Target, an unannotated protein from a freshwater metagenome (possibly one domain of it): MTMLPKTPTEEFEAELNRVLTRLRSMSIEKLSSVDQVFKELSTALLQCSASLGDQAPVALPDIQPRAYVDVITVLAQDLKNAAIDETQLVAGTSALAVARRALP

Starting binder, an antibody Fv: VH: QVHLVQSGSELKKPGASVKVSCKASGYNTKLNPIKWVRQAPGQGLEWMGWIFPYVGVPAYAQGFTGRFVFSLDTSVDTAFLEISSLKTEDTGIYYCATNEYSGDGFIIRINSALAVWGRGTLVTVSS VL: QSVLTQPPSASGTPGQSVNISCSGSSSNIGRYDVYWYQQLPGTAPKLLIYRNNERPSGVPDRFSGSKSDTSASLAISGLRSEDEADYYCATKDSSLKAVLFGGGTKLTVL

Modelled complex:
Amino acid sequence: MTMLPKTPTEEFEAELNRVLTRLRSMSIEKLSSVDQVFKELSTALLQCSASLGDQAPVALPDIQPRAYVDVITVLAQDLKNAAIDETQLVAGTSALAVARRALP
Amino acid sequence: QVHLVQSGSELKKPGASVKVSCKASGYNTKLNPIKWVRQAPGQGLEWMGWIFPYVGVPAYAQGFTGRFVFSLDTSVDTAFLEISSLKTEDTGIYYCATNEYSGDGFIIRINSALAVWGRGTLVTVSS
Amino acid sequence: QSVLTQPPSASGTPGQSVNISCSGSSSNIGRYDVYWYQQLPGTAPKLLIYRNNERPSGVPDRFSGSKSDTSASLAISGLRSEDEADYYCATKDSSLKAVLFGGGTKLTVL
């Protein structure tokens, strides 16, 4: 069966799944050690969503490591909903790839 | 707080090239996308696109996919707009802008979109 | 192709109120939040209103925004001479897959 090239949304979801799978495999102690990767990825996803100027200011409270997967999931869905063109999704996919490469 | 400092005015002839700089300074500059906006003389604002230093990939609005190139020099936190094969209709003020962002520990705030603007670079293209 | 239509000019006297309209379509204002920018003579634009009706810190409450269906409006009450500027609306457009700015309104305070 021949597979078609992935769409930008499919590429984004694939990269998202790789990051989430990696985070889900980590103990709470390990998750605490990747807080900077989490902060940067969360910020990048928010910036991709707000890249065209239509998002409200968002304050993320102190996030405990057990919530990292859920927060990234929500931010990724928000980006998919906010994107008006493929460039926002491509930037989000690149941010996810940077995060994946930075995870142990 | 991010601040944006743009390069000075340019006077060019048609067919030449120009490179406008936008130096970012302040907190967490790599996490602040740089947006470019054009304003022709006596005209309104026009969206050109953006480049995000964290990911390094430029995005162009329709109409700006040819002679216009966004780039970065992350070693000096500077974004660039290069315009090749200049035409007289390229005359205008070119602004860089970004979101207001602050990150205190785990508290991440994007306070408002396009809240921080450079002062603009006037590019004049005339025979 | 959608275009955000603003009146090219508006005027008022000190102390009065003025409204500046921004007319769009279902692919832009009808779907997405509206932003307003003030451009004082010789200066860069400044964000005045975001998310239809929110003010950034430092913007006085005499500036207010509203949106209904496919149109938006910027209201300025208690006009002052320093309000003399160009005003631009902005939003996203799903058909053009782009950010749009209105044509701008030059406000004169007489």

The site spans a target helix carrying E40, T43 and Q47, a loop and strand running from L52 to L60, and another helix carrying T87, A91 and A95. Heavy-chain loops cover the helices and strand, while the light chain lies near the target's D54 and I84. Residues are numbered sequentially along each chain, not by an antibody scheme.

All structures and changes in binding described here are computed, not measured. Each trial tests a mutation on the current lead, initially the starting binder.

## Trial 1: heavy-chain V55T

V55, in CDR-H2, rests against the target's S94 and A95. Does V55T lose or gain affinity?

Prediction: It loses affinity. Threonine keeps the same neighbours, but heavy-chain W50 loses contact with the target's Q88. Swapping a methyl for a hydroxyl probably buries a polar group where a nonpolar one fits better.

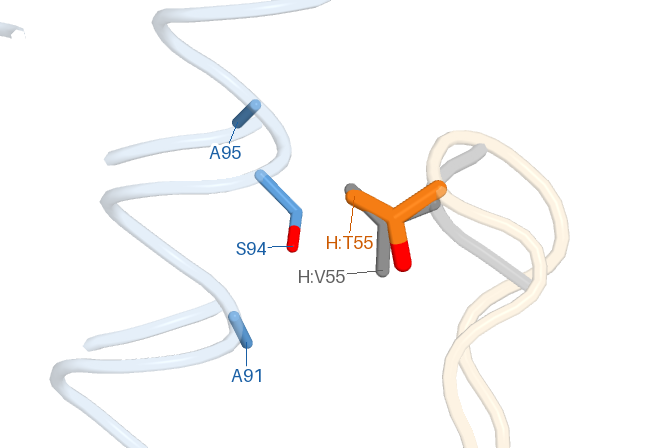
Heavy-chain V55T beside target A91, S94 and A95, with the old side chain gray, the new one orange and target residues blue. Only one of the repeated predictions is pictured each time, with dashes for its possible hydrogen bonds; the description keeps to bonds found in a majority of the models.

## Trial 2: heavy-chain N32Q

N32, in CDR-H1, hydrogen-bonds to the target's Q47. Does N32Q make the binder stickier?

Prediction: No, much less sticky. The complex cannot be modelled reliably, so the new contacts are unknown. Glutamine keeps the amide but adds a methylene, possibly too much length for this spot.

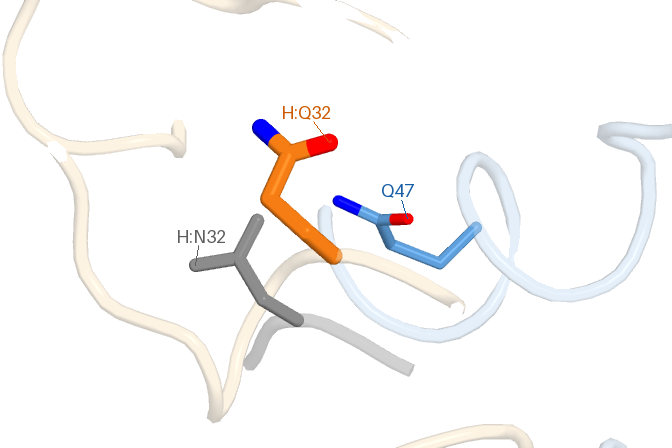
Heavy-chain N32Q with target Q47.

## Trial 3: heavy-chain G103Q

G103, in CDR-H3, makes no lasting contact with the target. Is binding worse or better with G103Q?

Prediction: Better. Glutamine only grazes the target's K39, but heavy-chain R109 gains a backbone hydrogen bond with the target's V58. Replacing flexible glycine may help settle the loop against the strand. G103Q is carried forward in the current lead.

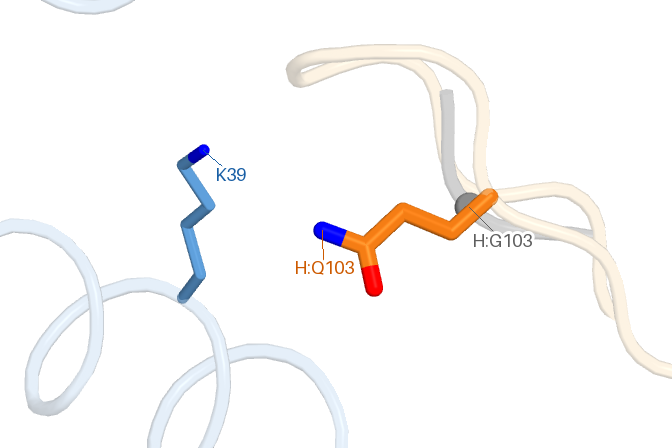
Heavy-chain G103Q with target K39.

## Trial 4: heavy-chain I107E

I107, in CDR-H3, lies against A59 on the target's strand. Should we expect I107E to leave binding intact, or change it?

Prediction: Leave it about intact. Glutamate just brushes the target's A59 and L60, and the backbone bond from heavy-chain R109 to the target's V58 disappears. Neither that bond nor isoleucine's packing seems essential. The current lead stays.

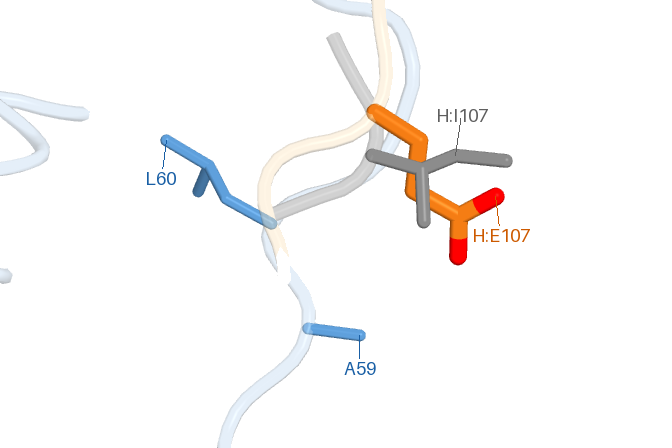
Heavy-chain I107E with target A59 and L60.

## Trial 5: heavy-chain I107K

The same I107, resting on the target's A59, now takes a positive charge. Will the target be bound less tightly after I107K?

Prediction: Yes, far less tightly, and no dependable bound arrangement emerges. Since glutamate is tolerated, losing isoleucine is unlikely to be the cause. Lysine's charge or length may be, but there are no contacts to settle it.

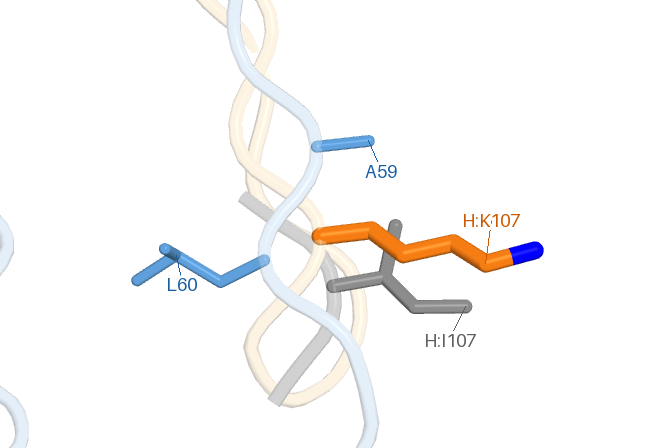
Heavy-chain I107K with target A59 and L60.

## Trial 6: heavy-chain P33F

P33, in CDR-H1, touches the target's Q47. With P33F, does the binder become less sticky?

Prediction: No, it becomes much stickier. Phenylalanine covers the target's Q47, C48 and S51, apparently filling space that proline leaves open along the helix. Heavy-chain L31 and W50 extend their packing, and heavy-chain Y54 gains a hydrogen bond to the target's E40. These gains seem to outweigh contacts lost by heavy-chain F52, I107 and R109. P33F joins G103Q in the current lead.

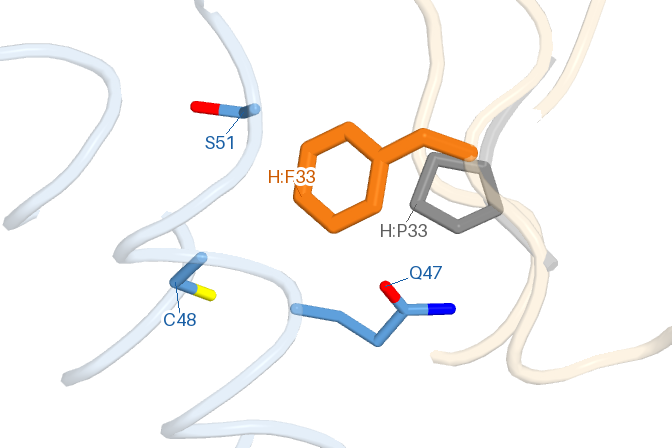
Heavy-chain P33F with target Q47, C48 and S51.

## Trial 7: heavy-chain R109Y

R109, in CDR-H3, leans on the target's A59. Does R109Y lose or gain affinity?

Prediction: Neither, to any clear degree. Tyrosine leans on A59 too, which suggests that this position offers modest packing and does not need a charge. R109 is kept.

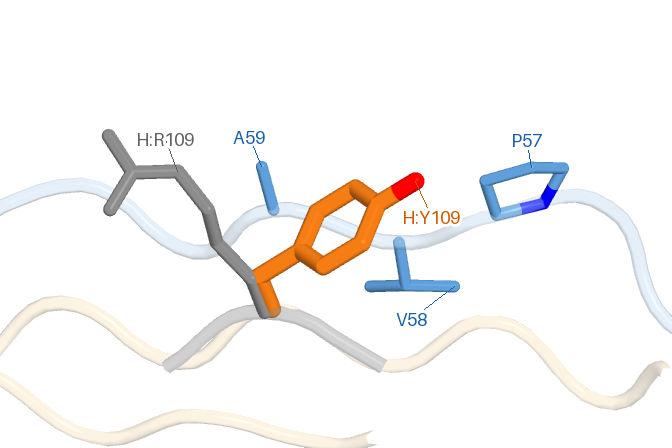
Heavy-chain R109Y with target P57, V58 and A59.

## Trial 8: heavy-chain F106Y

F106, in CDR-H3, sits against the target's D35, K39 and D62. Does F106Y make the binder stickier?

Prediction: No, far less sticky. Tyrosine shifts onto the target's F38, K39, I63 and Y68, hydrogen-bonding to Y68. Meanwhile, heavy-chain I107 leaves the target's P61, and heavy-chain I108 loses its packing on K39 and its backbone bond with L60. The hydroxyl probably draws the ring to a new site and pulls the loop out of place, a cost that new contacts elsewhere do not repay.

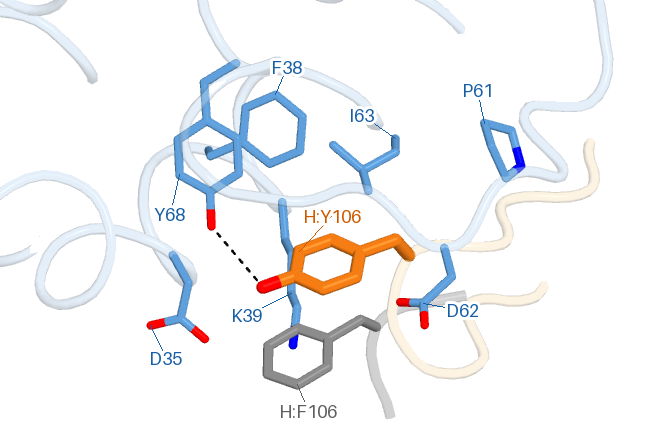
Heavy-chain F106Y with target residues including F38, K39, I63 and Y68.

## Trial 9: heavy-chain Q103Y

In the current lead, Q103 of CDR-H3 rests on the target's K39. Is binding worse or better with Q103Y?

Prediction: Neither; it is essentially unchanged. Tyrosine both contacts K39 and hydrogen-bonds to it, but heavy-chain F106 loses K39 and heavy-chain I107 loses the target's P61. The changes may cancel out, and either side chain could restrain the loop more than glycine does. Q103 stays.

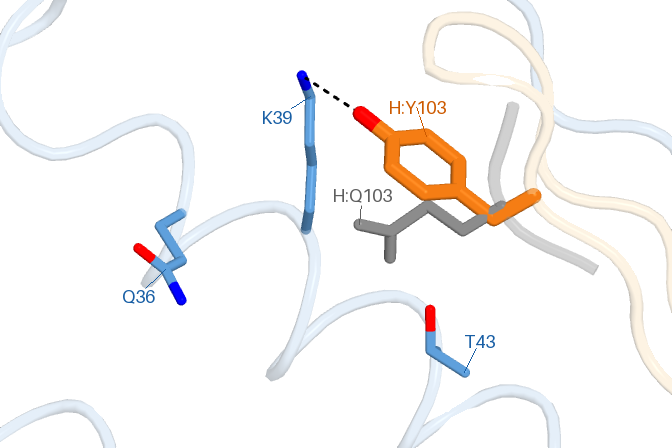
Heavy-chain Q103Y with target Q36, K39 and T43.

## Trial 10: heavy-chain I108Y

I108, in CDR-H3, nestles among the target's K39, T43 and L60 and pairs its backbone with L60. Should we expect I108Y to leave binding intact, or change it?

Prediction: Change it, much for the worse. Tyrosine keeps only T43. The pairing with L60 is lost, as is the backbone bond between heavy-chain I110 and the target's V58. The ring is probably too bulky for the space between helix and strand, and pries the loop away.

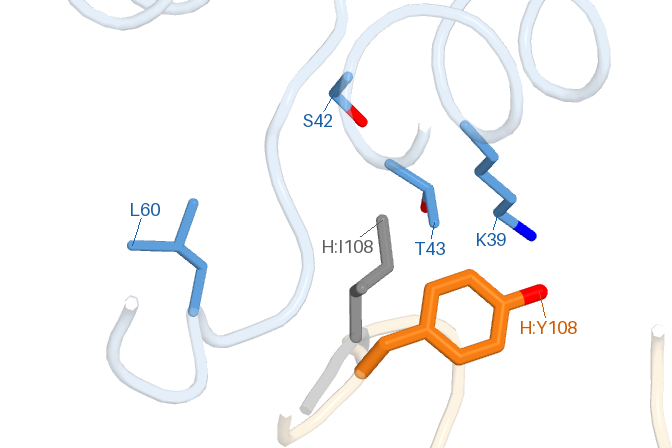
Heavy-chain I108Y with target K39, S42, T43 and L60.

## Trial 11: heavy-chain F106R

F106 again starts against the target's D35, K39 and D62. Will the target be bound less tightly after F106R?

Prediction: No, about equally tightly. Arginine forms salt bridges with D35 and D62, plausibly making up for the ring's packing. Unlike tyrosine, it stays with these acidic residues and preserves the backbone bond between heavy-chain I108 and the target's L60. F106 is kept.

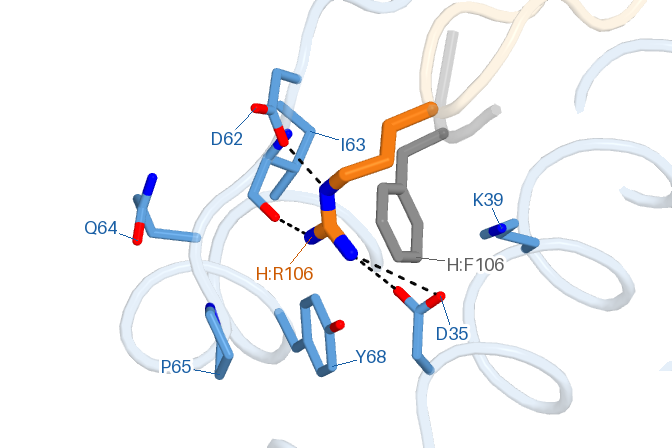
Heavy-chain F106R with target residues including D35, K39 and D62.

## Trial 12: heavy-chain L31K

L31, in CDR-H1, covers the target's E40, T43 and A44, and its backbone hydrogen-bonds to Q47. With L31K, does the binder become less sticky?

Prediction: Yes, much less sticky. Lysine retains only the backbone bond and makes no salt bridge with E40. That target residue also loses its salt bridge to heavy-chain K30 and its hydrogen bond to heavy-chain Y54. Leucine's nonpolar bulk likely seats this loop on the helix and positions those polar partners.

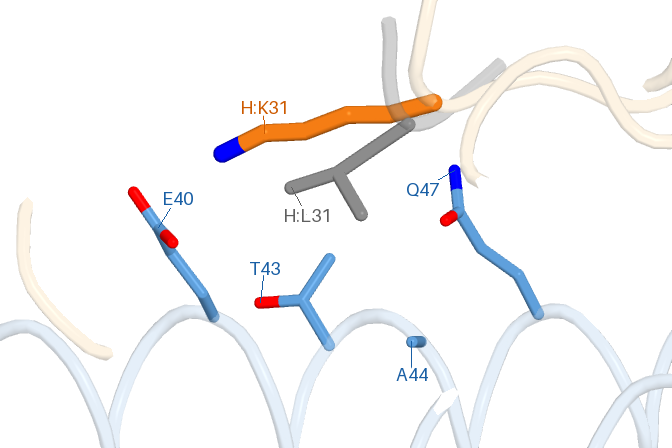
Heavy-chain L31K with target E40, T43, A44 and Q47.

## Trial 13: light-chain D93Y

D93, in CDR-L3, makes only glancing contact with the target's I84. Does D93Y lose or gain affinity?

Prediction: It loses affinity. Tyrosine comes no more into contact with I84 than aspartate does. Light-chain Y35 gains contact with the target's G53, and light-chain K92 forms a salt bridge with its D54, so the contacts do not account for the decline.

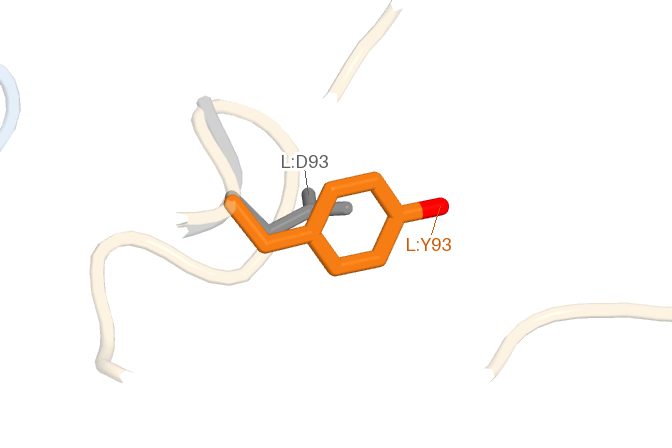
Heavy-chain and target residues aside, the close-up shows light-chain D93Y, with no target residue near enough to be drawn.

## Trial 14: heavy-chain A59I

A59, in CDR-H2, sits against the target's T87. Does A59I make the binder stickier?

Prediction: No, far less sticky. The model gives no trustworthy placement of the binder. A larger, branched side chain may crowd T87 where a methyl fits, though this remains a guess.

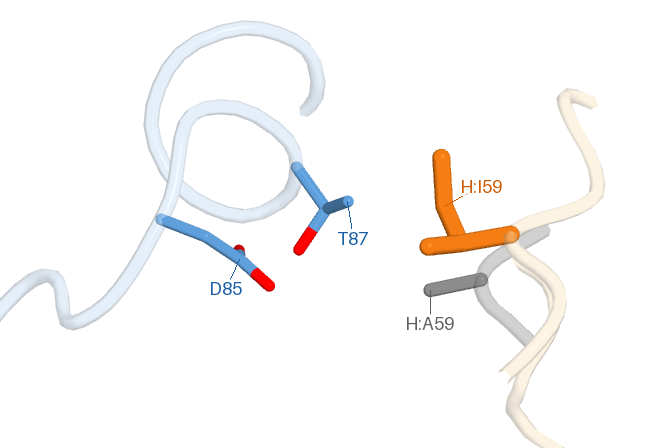
Heavy-chain A59I with target D85 and T87.

## Trial 15: heavy-chain N99S

N99, at the base of CDR-H3, hydrogen-bonds to the target's Q47. Is binding worse or better with N99S?

Prediction: Much worse. Serine scarcely reaches Q47, and the hydrogen bond is gone. Heavy-chain V55 and V57 also lose contact with the target's A91 and V90, respectively. Serine is probably too short to maintain a bond that helps seat the heavy chain.

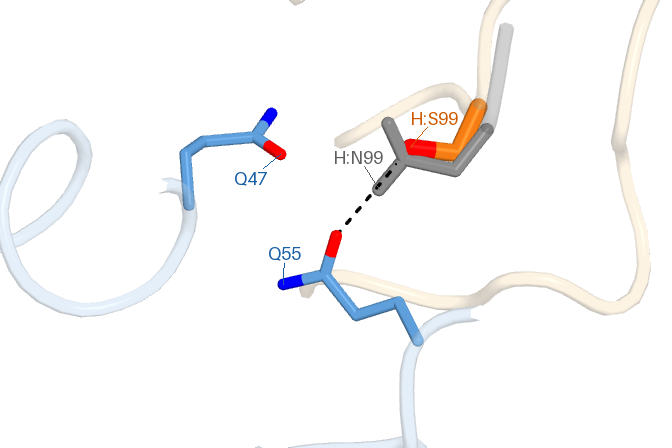
Heavy-chain N99S with target Q47 and Q55.

## What the target wants

The best design carries heavy-chain G103Q and P33F. It is predicted to bind far better than the starting binder, with a confidently modelled interface.

Its sequence: VH: QVHLVQSGSELKKPGASVKVSCKASGYNTKLNFIKWVRQAPGQGLEWMGWIFPYVGVPAYAQGFTGRFVFSLDTSVDTAFLEISSLKTEDTGIYYCATNEYSQDGFIIRINSALAVWGRGTLVTVSS VL: QSVLTQPPSASGTPGQSVNISCSGSSSNIGRYDVYWYQQLPGTAPKLLIYRNNERPSGVPDRFSGSKSDTSASLAISGLRSEDEADYYCATKDSSLKAVLFGGGTKLTVL

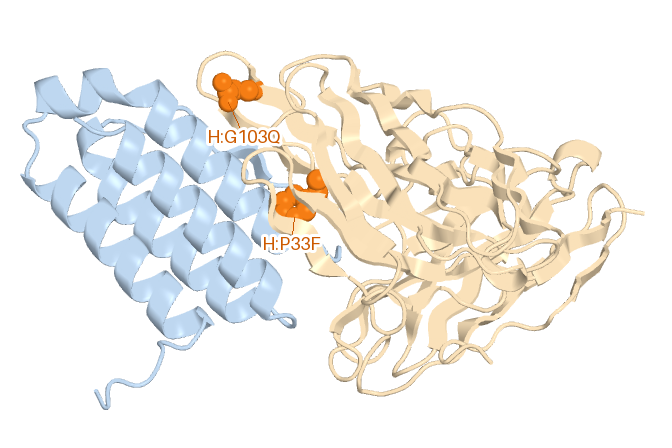
The final complex, with the target pale blue, the binder pale orange and side chains that differ from the start as orange spheres.

The predictions favor close coverage of the helix around the target's Q47. On the heavy chain, that means phenylalanine at 33, nonpolar leucine at 31 and asparagine at 99 to reach Q47 with a hydrogen bond. Asparagine is also preferred to glutamine at 32, although it no longer contacts Q47 in the final model. Facing the other helix, valine at 55 and small alanine at 59 are favored.

They also favor keeping CDR-H3 paired with the target's strand, with isoleucine fitting at heavy-chain 108. The surrounding positions allow more choice: glutamine or tyrosine at 103, phenylalanine or arginine at 106, isoleucine or glutamate at 107, and arginine or tyrosine at 109.

The mutations to avoid, on these predictions, put tyrosine at heavy-chain 106 or 108, lysine at heavy-chain 31 or 107, or tyrosine at light-chain 93. A new hydrogen bond or salt bridge does not by itself improve predicted binding, especially when it displaces contacts that already hold a loop in place.